# Mutating a minibinder against a 2TM effector protein

The target was the SMODS and SLOG-associating 2TM effector domain-containing protein from Enterobacterales.

Target sequence: MSGQPTRNEIYFRIWYSYWLEVMTETFNRRLDNSIHALLLTLGALVSVTHQPGWVFGIIIAALSACQVAWQYGKQGEAARQQARRYVKLIGQMHSLSPQEILDHLDVIEEFDSTAQSSLFNSARNRTFISLNMRHREKLTLWEKFISSIAGGIPR

Starting binder: QESFDERKARHRKSHHDRFAREQRAAENGEPEDEEIVAAEDAELAALNAEEIKPGGPLIILLAAL

Modelled complex:
Amino acid sequence: MSGQPTRNEIYFRIWYSYWLEVMTETFNRRLDNSIHALLLTLGALVSVTHQPGWVFGIIIAALSACQVAWQYGKQGEAARQQARRYVKLIGQMHSLSPQEILDHLDVIEEFDSTAQSSLFNSARNRTFISLNMRHREKLTLWEKFISSIAGGIPR
Amino acid sequence: QESFDERKARHRKSHHDRFAREQRAAENGEPEDEEIVAAEDAELAALNAEEIKPGGPLIILLAAL
């Protein structure tokens, strides 16, 4: 595939990357908020109930380790910054030549987030909506579930 | 040695080529190559399955909250 991309192919590339970053930001932000809420709830329950603390202690330690290991807050912020870069390009792209767009894209894509693979088809469907196209991919149950966390299932 | 994240990134980029093929098929009235599409769908399913194993129960628990 060595031919030059059309404007529509470039627009798909921009919108697809944009939606992936938006969904990734939402997914990571909601996971981060949920872990913090759970840790606060478990901490309150330990303080109030005085139940055998070693069970709650193990659960709290595991959640805290997940927080440190996966850094959902950092990943969410990185995705938000990347989505802002794509929004700026989307606002300019109609006034740029295809080559100028590709030059900007090559720089911006360096900072792309590692998205959940379950979001790929949802992001394609959002992109088709943004391009005013009727094609839609069918989502599996797992893809629908993850997409619900990441901002909703596109129609 | 390609990491899981690199495999996801490669598959993500394959969707650009898939869109280009879809556009050419529509313009020419030709059917899509079902073998290539099936291989891409299978790769995504494998990526999704690998992603579920390490974090699936935790994600399900957190979403229930």
């Amino acid at each position: 595939m060595s031919g030059q991309p059309t404007r529509n192919e470039i627009y798909f590339r921009i919108w697809y990357s944009y939606w992936l970053e938006v969904m990734t930001e939402t997914f990571n932000r909601r996971l981060d908020n949920s872990i913090h809420a759970l840790l606060l709830t478990l901490g309150a329950l330990v303080s109030v109930t005085h139940q055998p603390g070693w069970v709650f202690g193990i659960i709290i330690a595991a959640l805290s380790a997940c927080q440190v290991a996966w850094q959902y807050g950092k990943q969410g912020e990185a995705a938000r910054q990347q989505a802002r870069r794509y929004v700026k390009l989307i606002g300019q792209m109609h006034s740029l030549s295809p080559q100028e767009i590709l030059d900007h894209l090559d720089v911006i894509e360096e900072f792309d987030s590692t998205a959940q693979s379950s979001l790929f088809n949802s992001a394609r469907n959002r992109t088709f909506i943004s391009l005013n196209m009727r094609h839609r991919e069918k989502l599996t149950l797992w893809e629908k579930f993850i997409s619900s966390i990441a901002g909703g299932i596109p129609r | 040695q390609e990491s899981f994240d690199e495999r996801k990134a490669r598959h993500r980029k394959s969707h650009h080529d898939r869109f280009a093929r879809e556009q050419r098929a529509a313009e020419n009235g030709e059917p899509e190559d079902e073998e290539i599409v099936a291989a891409e769908d299978a790769e995504l399913a494998a990526l999704n399955a690998e992603e579920i194993k390490p974090g699936g129960p935790l994600i399900i628990l957190l979403a229930a909250l």

All structures and outcomes here came from prediction rather than measurement.

## 1. K8->N, H16->E and A63->L

The K8->N, H16->E, A63->L mutant was predicted to bind far less avidly than the starting design, the first incumbent. Binder K8 had hydrogen-bonded to the backbone of target A115, H16 had rested against target F12 and R13, and A63 against target F145 and I149. The mutant could not be placed reliably, so the cause remained unclear.

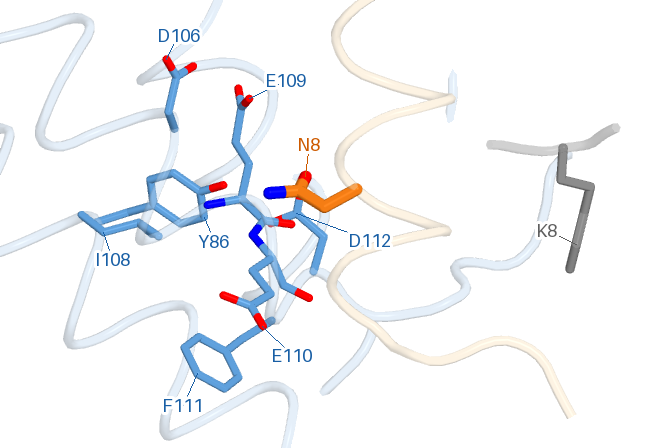
K8->N, overlaid on the earlier pose near target E109 and D112, with the old side chain gray, the new one orange and target residues blue. These views use one predicted model apiece and draw its polar contacts as dashes; only those that persist from model to model count as bonds in the text.

## 2. F19->I, I59->F and A63->W

With F19->I, I59->F and A63->W introduced, predicted binding weakened greatly. Binder F19 had lain against target E9, F12, F128 and M133, while I59 and A63 sat near target F145 and I149. Removing a ring from the first patch or crowding the second could have been responsible, but no dependable complex emerged.

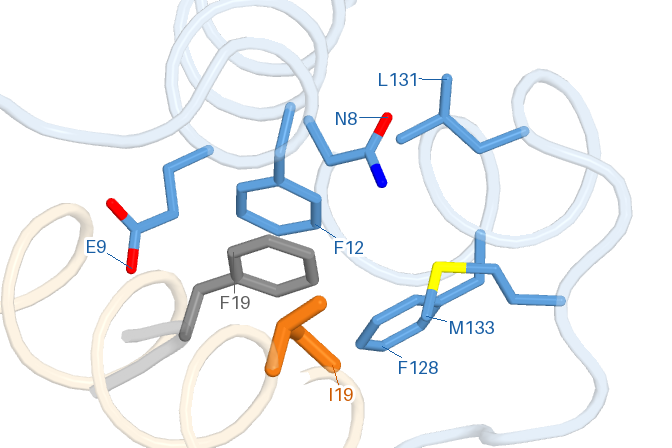
F19->I among target E9, F12, F128 and M133.

## 3. R12->K and H15->Y

The computed change in binding for R12->K with H15->Y was a large decrease. In the binder's first helix, R12 had formed salt bridges with target E21 and D112 and hydrogen bonds to S17 and the S113 backbone. Binder H15 had hydrogen-bonded to target Y16. Lysine keeps arginine's charge but lacks its broad array of donors, and tyrosine needs more room than histidine. Either might have mattered, though the mutant's placement was uncertain.

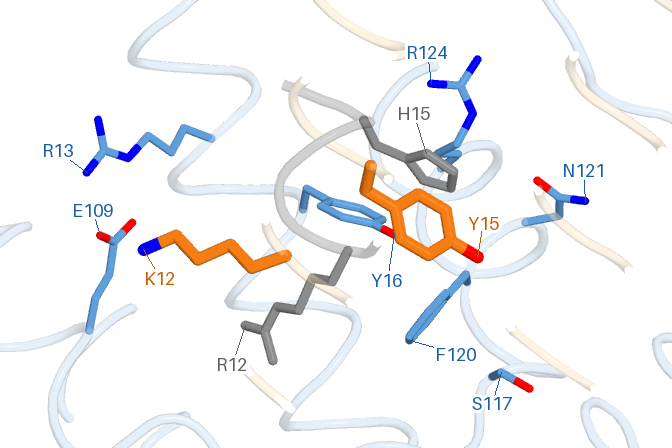
R12->K and H15->Y, overlaid on the earlier pose near target Y16, F120 and R124.

## 4. L44->H, E51->L and L58->N

Applied to the incumbent, L44->H, E51->L and L58->N strongly disfavored modelled binding. In the binder's second helix, L44 had contacted target S117 and F120, E51 had hydrogen-bonded to target S117, and L58 had touched target C66 and W70. Exchanging polar and nonpolar character plausibly spoiled these matches, although no trustworthy structure showed how.

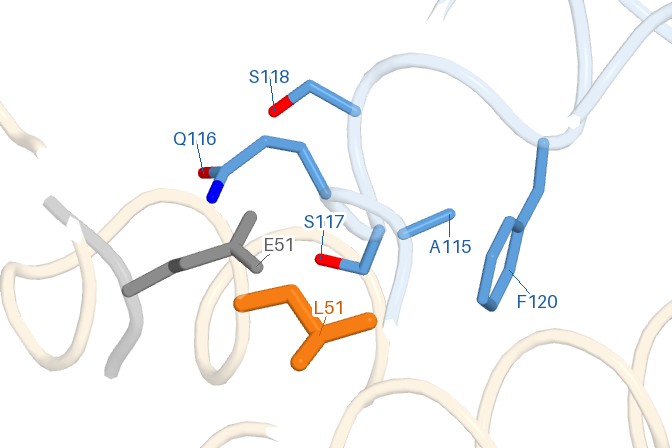
E51->L, overlaid on the earlier pose beside target Q116 and S117.

## 5. H11->F, L58->K and I60->S

For predicted binding, the combination of H11->F, L58->K and I60->S was roughly neutral. Binder F11 met target F120 as histidine had. K58 exchanged packing against target C66 and W70 for a hydrogen bond to Q75, and S60 gave up target W142. The new bond may have offset the lost packing. The incumbent stayed.

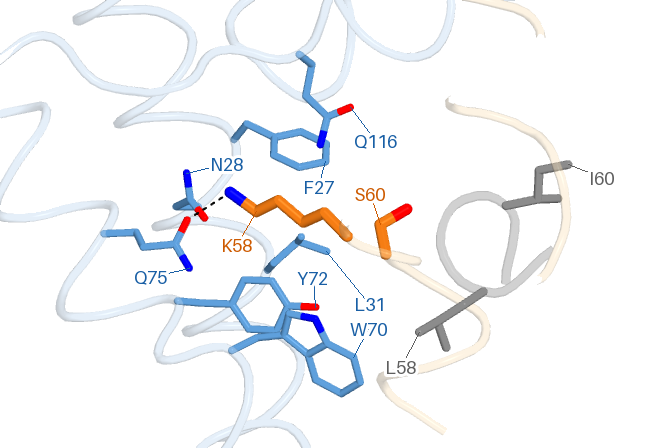
L58->K and I60->S near target W70, Y72 and Q75, with the old binder overlaid on the new pose.

## 6. D5->A, Q23->I and L58->M

The D5->A, Q23->I, L58->M mutant was expected to bind much as the incumbent did, and was not kept. Binder A5 only grazed target T114, and I23 had no lasting partner. M58 preserved contact with target C66 and W70 and added Y72, suggesting that this largely aromatic patch accepted another flexible nonpolar chain.

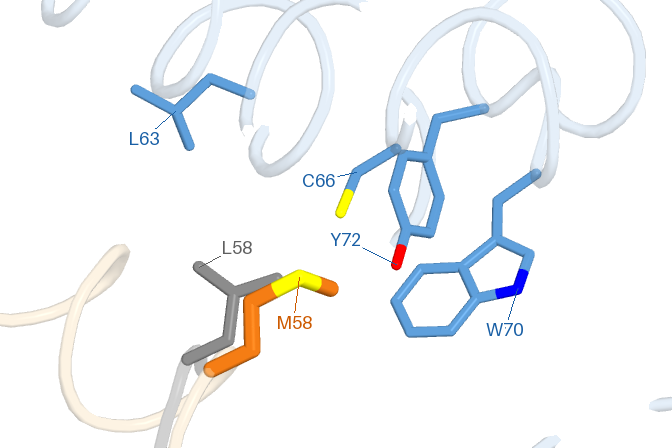
L58->M beside target C66, W70 and Y72.

## 7. H16->I and P54->E

When H16->I and P54->E were introduced, predicted binding improved. Binder I16 leaned on target R13, while position 54 made no steady contact before or after. Nearby, binder E51 gained hydrogen bonds to target S118 and lost one to S117. Proline lacks a backbone amide hydrogen, so replacing it may have regularized the second helix, but neither mutation was tested alone. Both were carried forward.

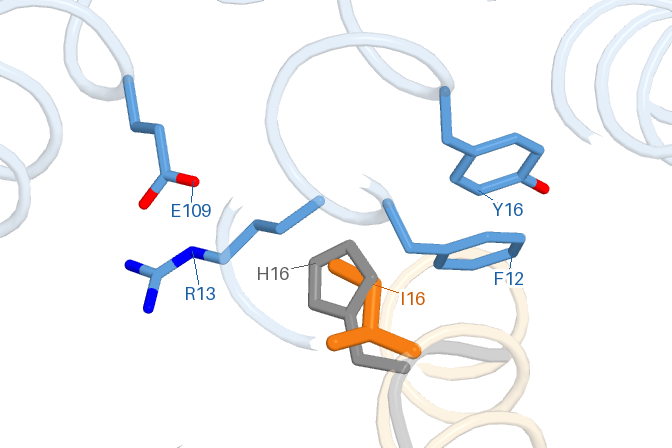
H16->I beside target F12, R13 and Y16.

## 8. H15->M

The computed change in binding for H15->M was negligible. Binder M15 still lay against target Y16 and R124. It lost histidine's hydrogen bond to Y16 and contact with F120, but its backbone hydrogen-bonded to R124, perhaps in compensation. The incumbent kept histidine.

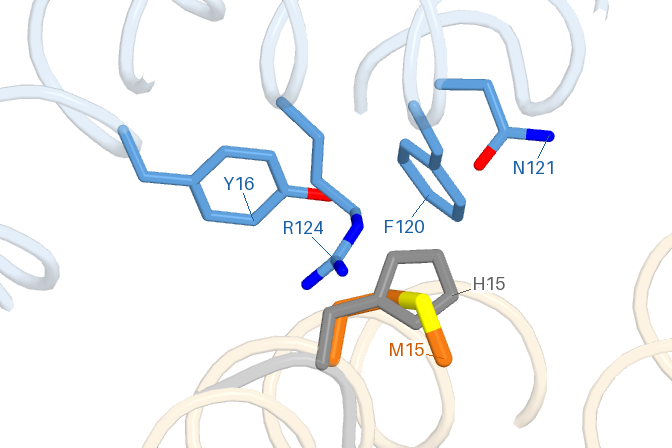
H15->M among target Y16, F120 and R124.

## 9. G55->Q

Applied to the incumbent, G55->Q favored predicted binding. Binder G55 had made no persistent contact, whereas glutamine reached from the second helix to lie against target W70 and hydrogen-bond to Y72. Its methylene groups and terminal amide probably suited this aromatic surface with its polar edge, and replacing glycine may also have steadied the helix. This mutant became the incumbent.

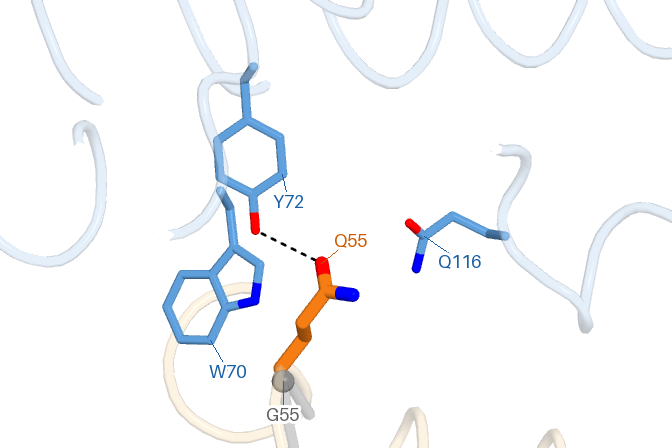
G55->Q beside target W70, Y72 and Q116.

## 10. L47->S, L58->V and I60->W

For modelled binding, L47->S, L58->V and I60->W together were highly detrimental. Binder S47 replaced packing against target S117 with a hydrogen bond. The shorter V58 retained target W70 but lost C66 and Y72, and W60 failed to keep isoleucine's contact with target W142. Similar packing losses had been tolerated in mutant 5, so they alone did not explain the decline.

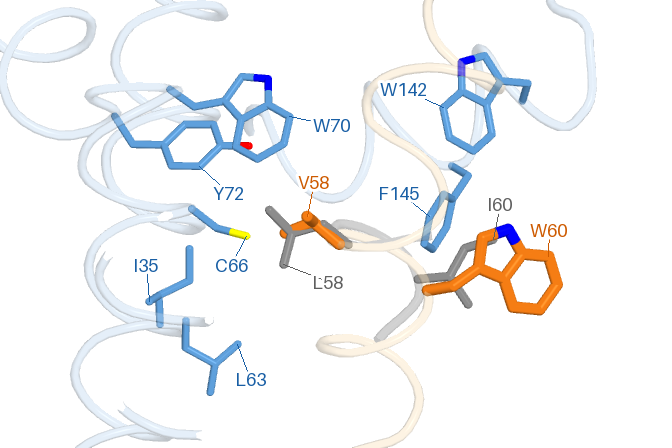
L58->V and I60->W with target C66, W70, Y72 and W142.

## 11. H15->W

The H15->W mutant was predicted to bind less avidly than the incumbent. Tryptophan kept target R124 but left Y16 and F120 for N121 and E137, and binder R18 lost its salt bridge to target E137. Since flexible methionine had been tolerated, the bulky, rigid indole was probably a poor fit.

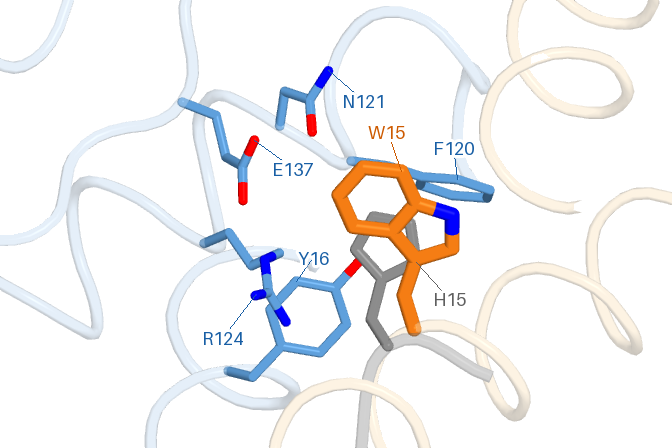
H15->W among target Y16, F120, N121, R124 and E137.

## 12. E32->L, I36->L and N48->H

Once E32->L, I36->L and N48->H were introduced, computed binding strengthened. Binder positions 32, in the loop, and 36, in the second helix, had no stable target partner in either design. N48 had hydrogen-bonded to target S117, E143 and the S118 backbone. H48 bonded to E143 and the S117 backbone and packed against all three residues. A ring offering both packing and polar bonds may have helped, although its share was not isolated. All three mutations entered the incumbent.

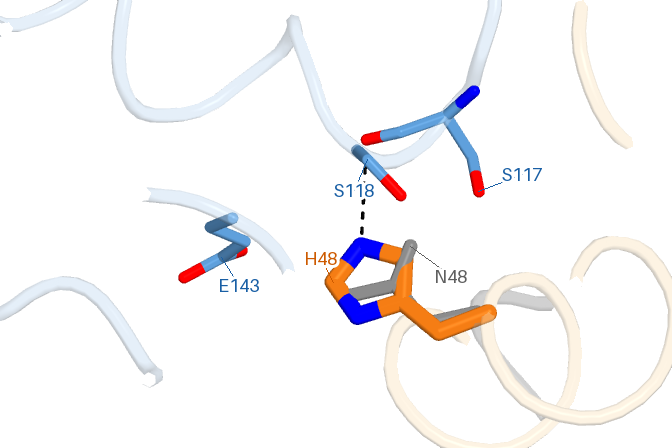
N48->H beside target S117, S118 and E143.

## 13. G56->V

The predicted change in binding for G56->V was a decrease. Binder G56 had brushed target W142, and valine found no steady contact. Its neighbor Q55 lost its packing against target W70, and binder R12 its salt bridge to target E21. The branched side chain may have shifted how the helices sat.

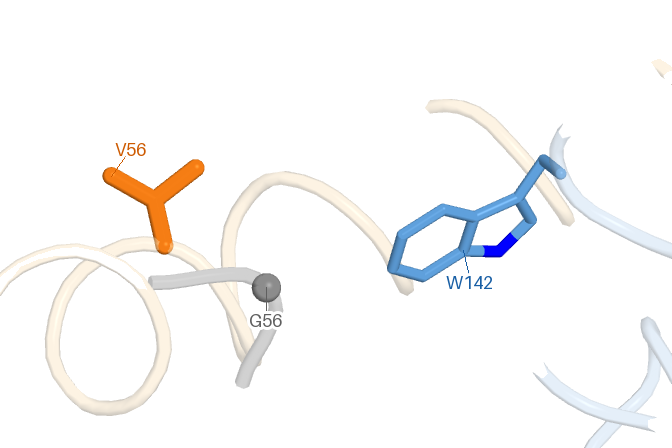
G56->V near target W142.

## 14. D5->L, R12->N and R18->H

Applied to the incumbent, D5->L, R12->N and R18->H sharply disfavored predicted binding. Binder D5 had touched target T114, R12 had paired with target E21 and D112, and R18 with target E137. No reliable bound arrangement was found, but shorter, largely uncharged replacements could hardly have sustained those salt bridges. As in mutant 3, R12 was not changed alone.

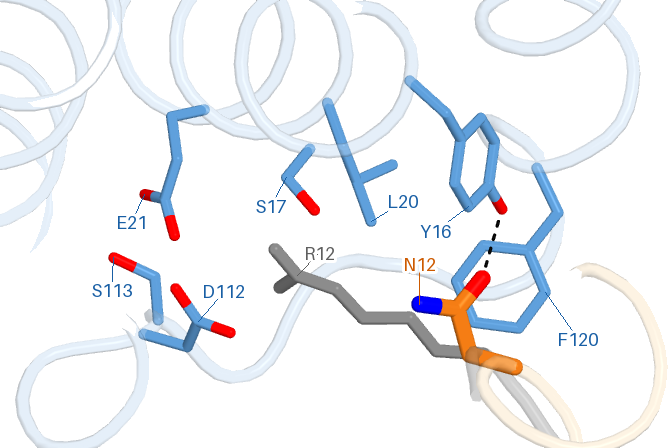
R12->N among target Y16, E21, D112 and S113.

## 15. Q23->I

As far as predicted binding went, Q23->I was detrimental. Binder Q23 had only skimmed target N8 and M133, and isoleucine merely grazed target E9. These faint contacts did not explain the loss. The same mutation had been part of neutral mutant 6, so its effect may have depended on context.

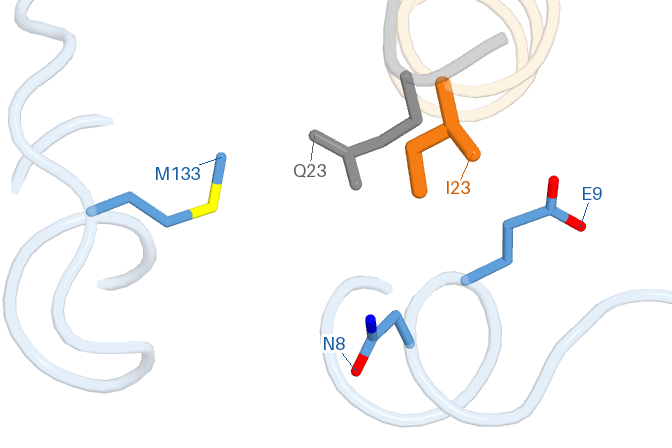
Q23->I near target N8, E9 and M133.

## 16. D5->Q, E54->F and Q55->I

The D5->Q, E54->F, Q55->I mutant was expected to bind far less avidly than the incumbent. Binder position 5 still touched target T114, and position 54 remained at the margin of target W70. I55 turned to target W142, abandoning glutamine's contact with W70 and hydrogen bond to Y72. That loss was a plausible cause in light of mutant 9, though the other mutations could have contributed.

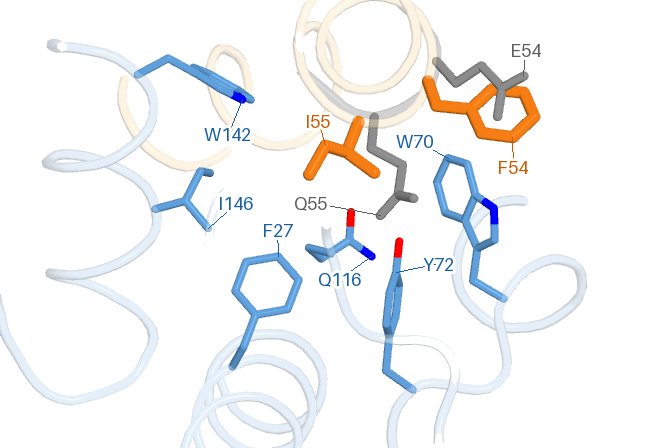
Q55->I and E54->F with target W70, Y72 and W142.

## The final design and the target's preferences

The best design was mutant 12, which carried H16->I, E32->L, I36->L, N48->H, P54->E and G55->Q and was predicted to bind far better than the start.

Final binder: QESFDERKARHRKSHIDRFAREQRAAENGEPLDEELVAAEDAELAALHAEEIKEQGPLIILLAAL

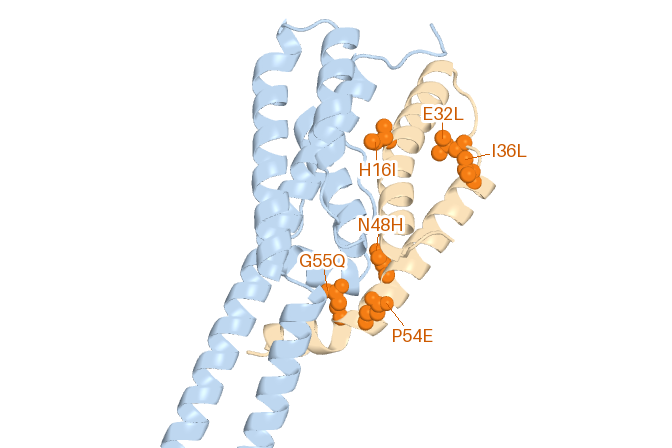
The final complex, with the target pale blue, the binder pale orange and side chains that differ from the start as orange spheres.

On the binder's first helix, the predictions favored designs with arginine at 12 for target E21 and D112, and at 18 for E137. These designs also had histidine or methionine at 15 against target Y16 and R124, isoleucine at 16 against R13, and phenylalanine at 19 against F12, F128 and M133.

On the second helix, they favored polar side chains that could also pack: histidine at 48 and glutamate at 51 around target S117, and glutamine at 55 against W70 and Y72, the only gain traced to a single mutation. Nonpolar residues at 52, 58, 59, 60, 62 and 63 covered the target's hydrophobic surface, including L31, W70, W142 and F145.

The predictions argued against tryptophan at 15, valine at 56 and, on its own, isoleucine at 23. With less certainty, because the mutations came in groups, they also argued against replacing binder R12, F19 or Q55, or enlarging A63.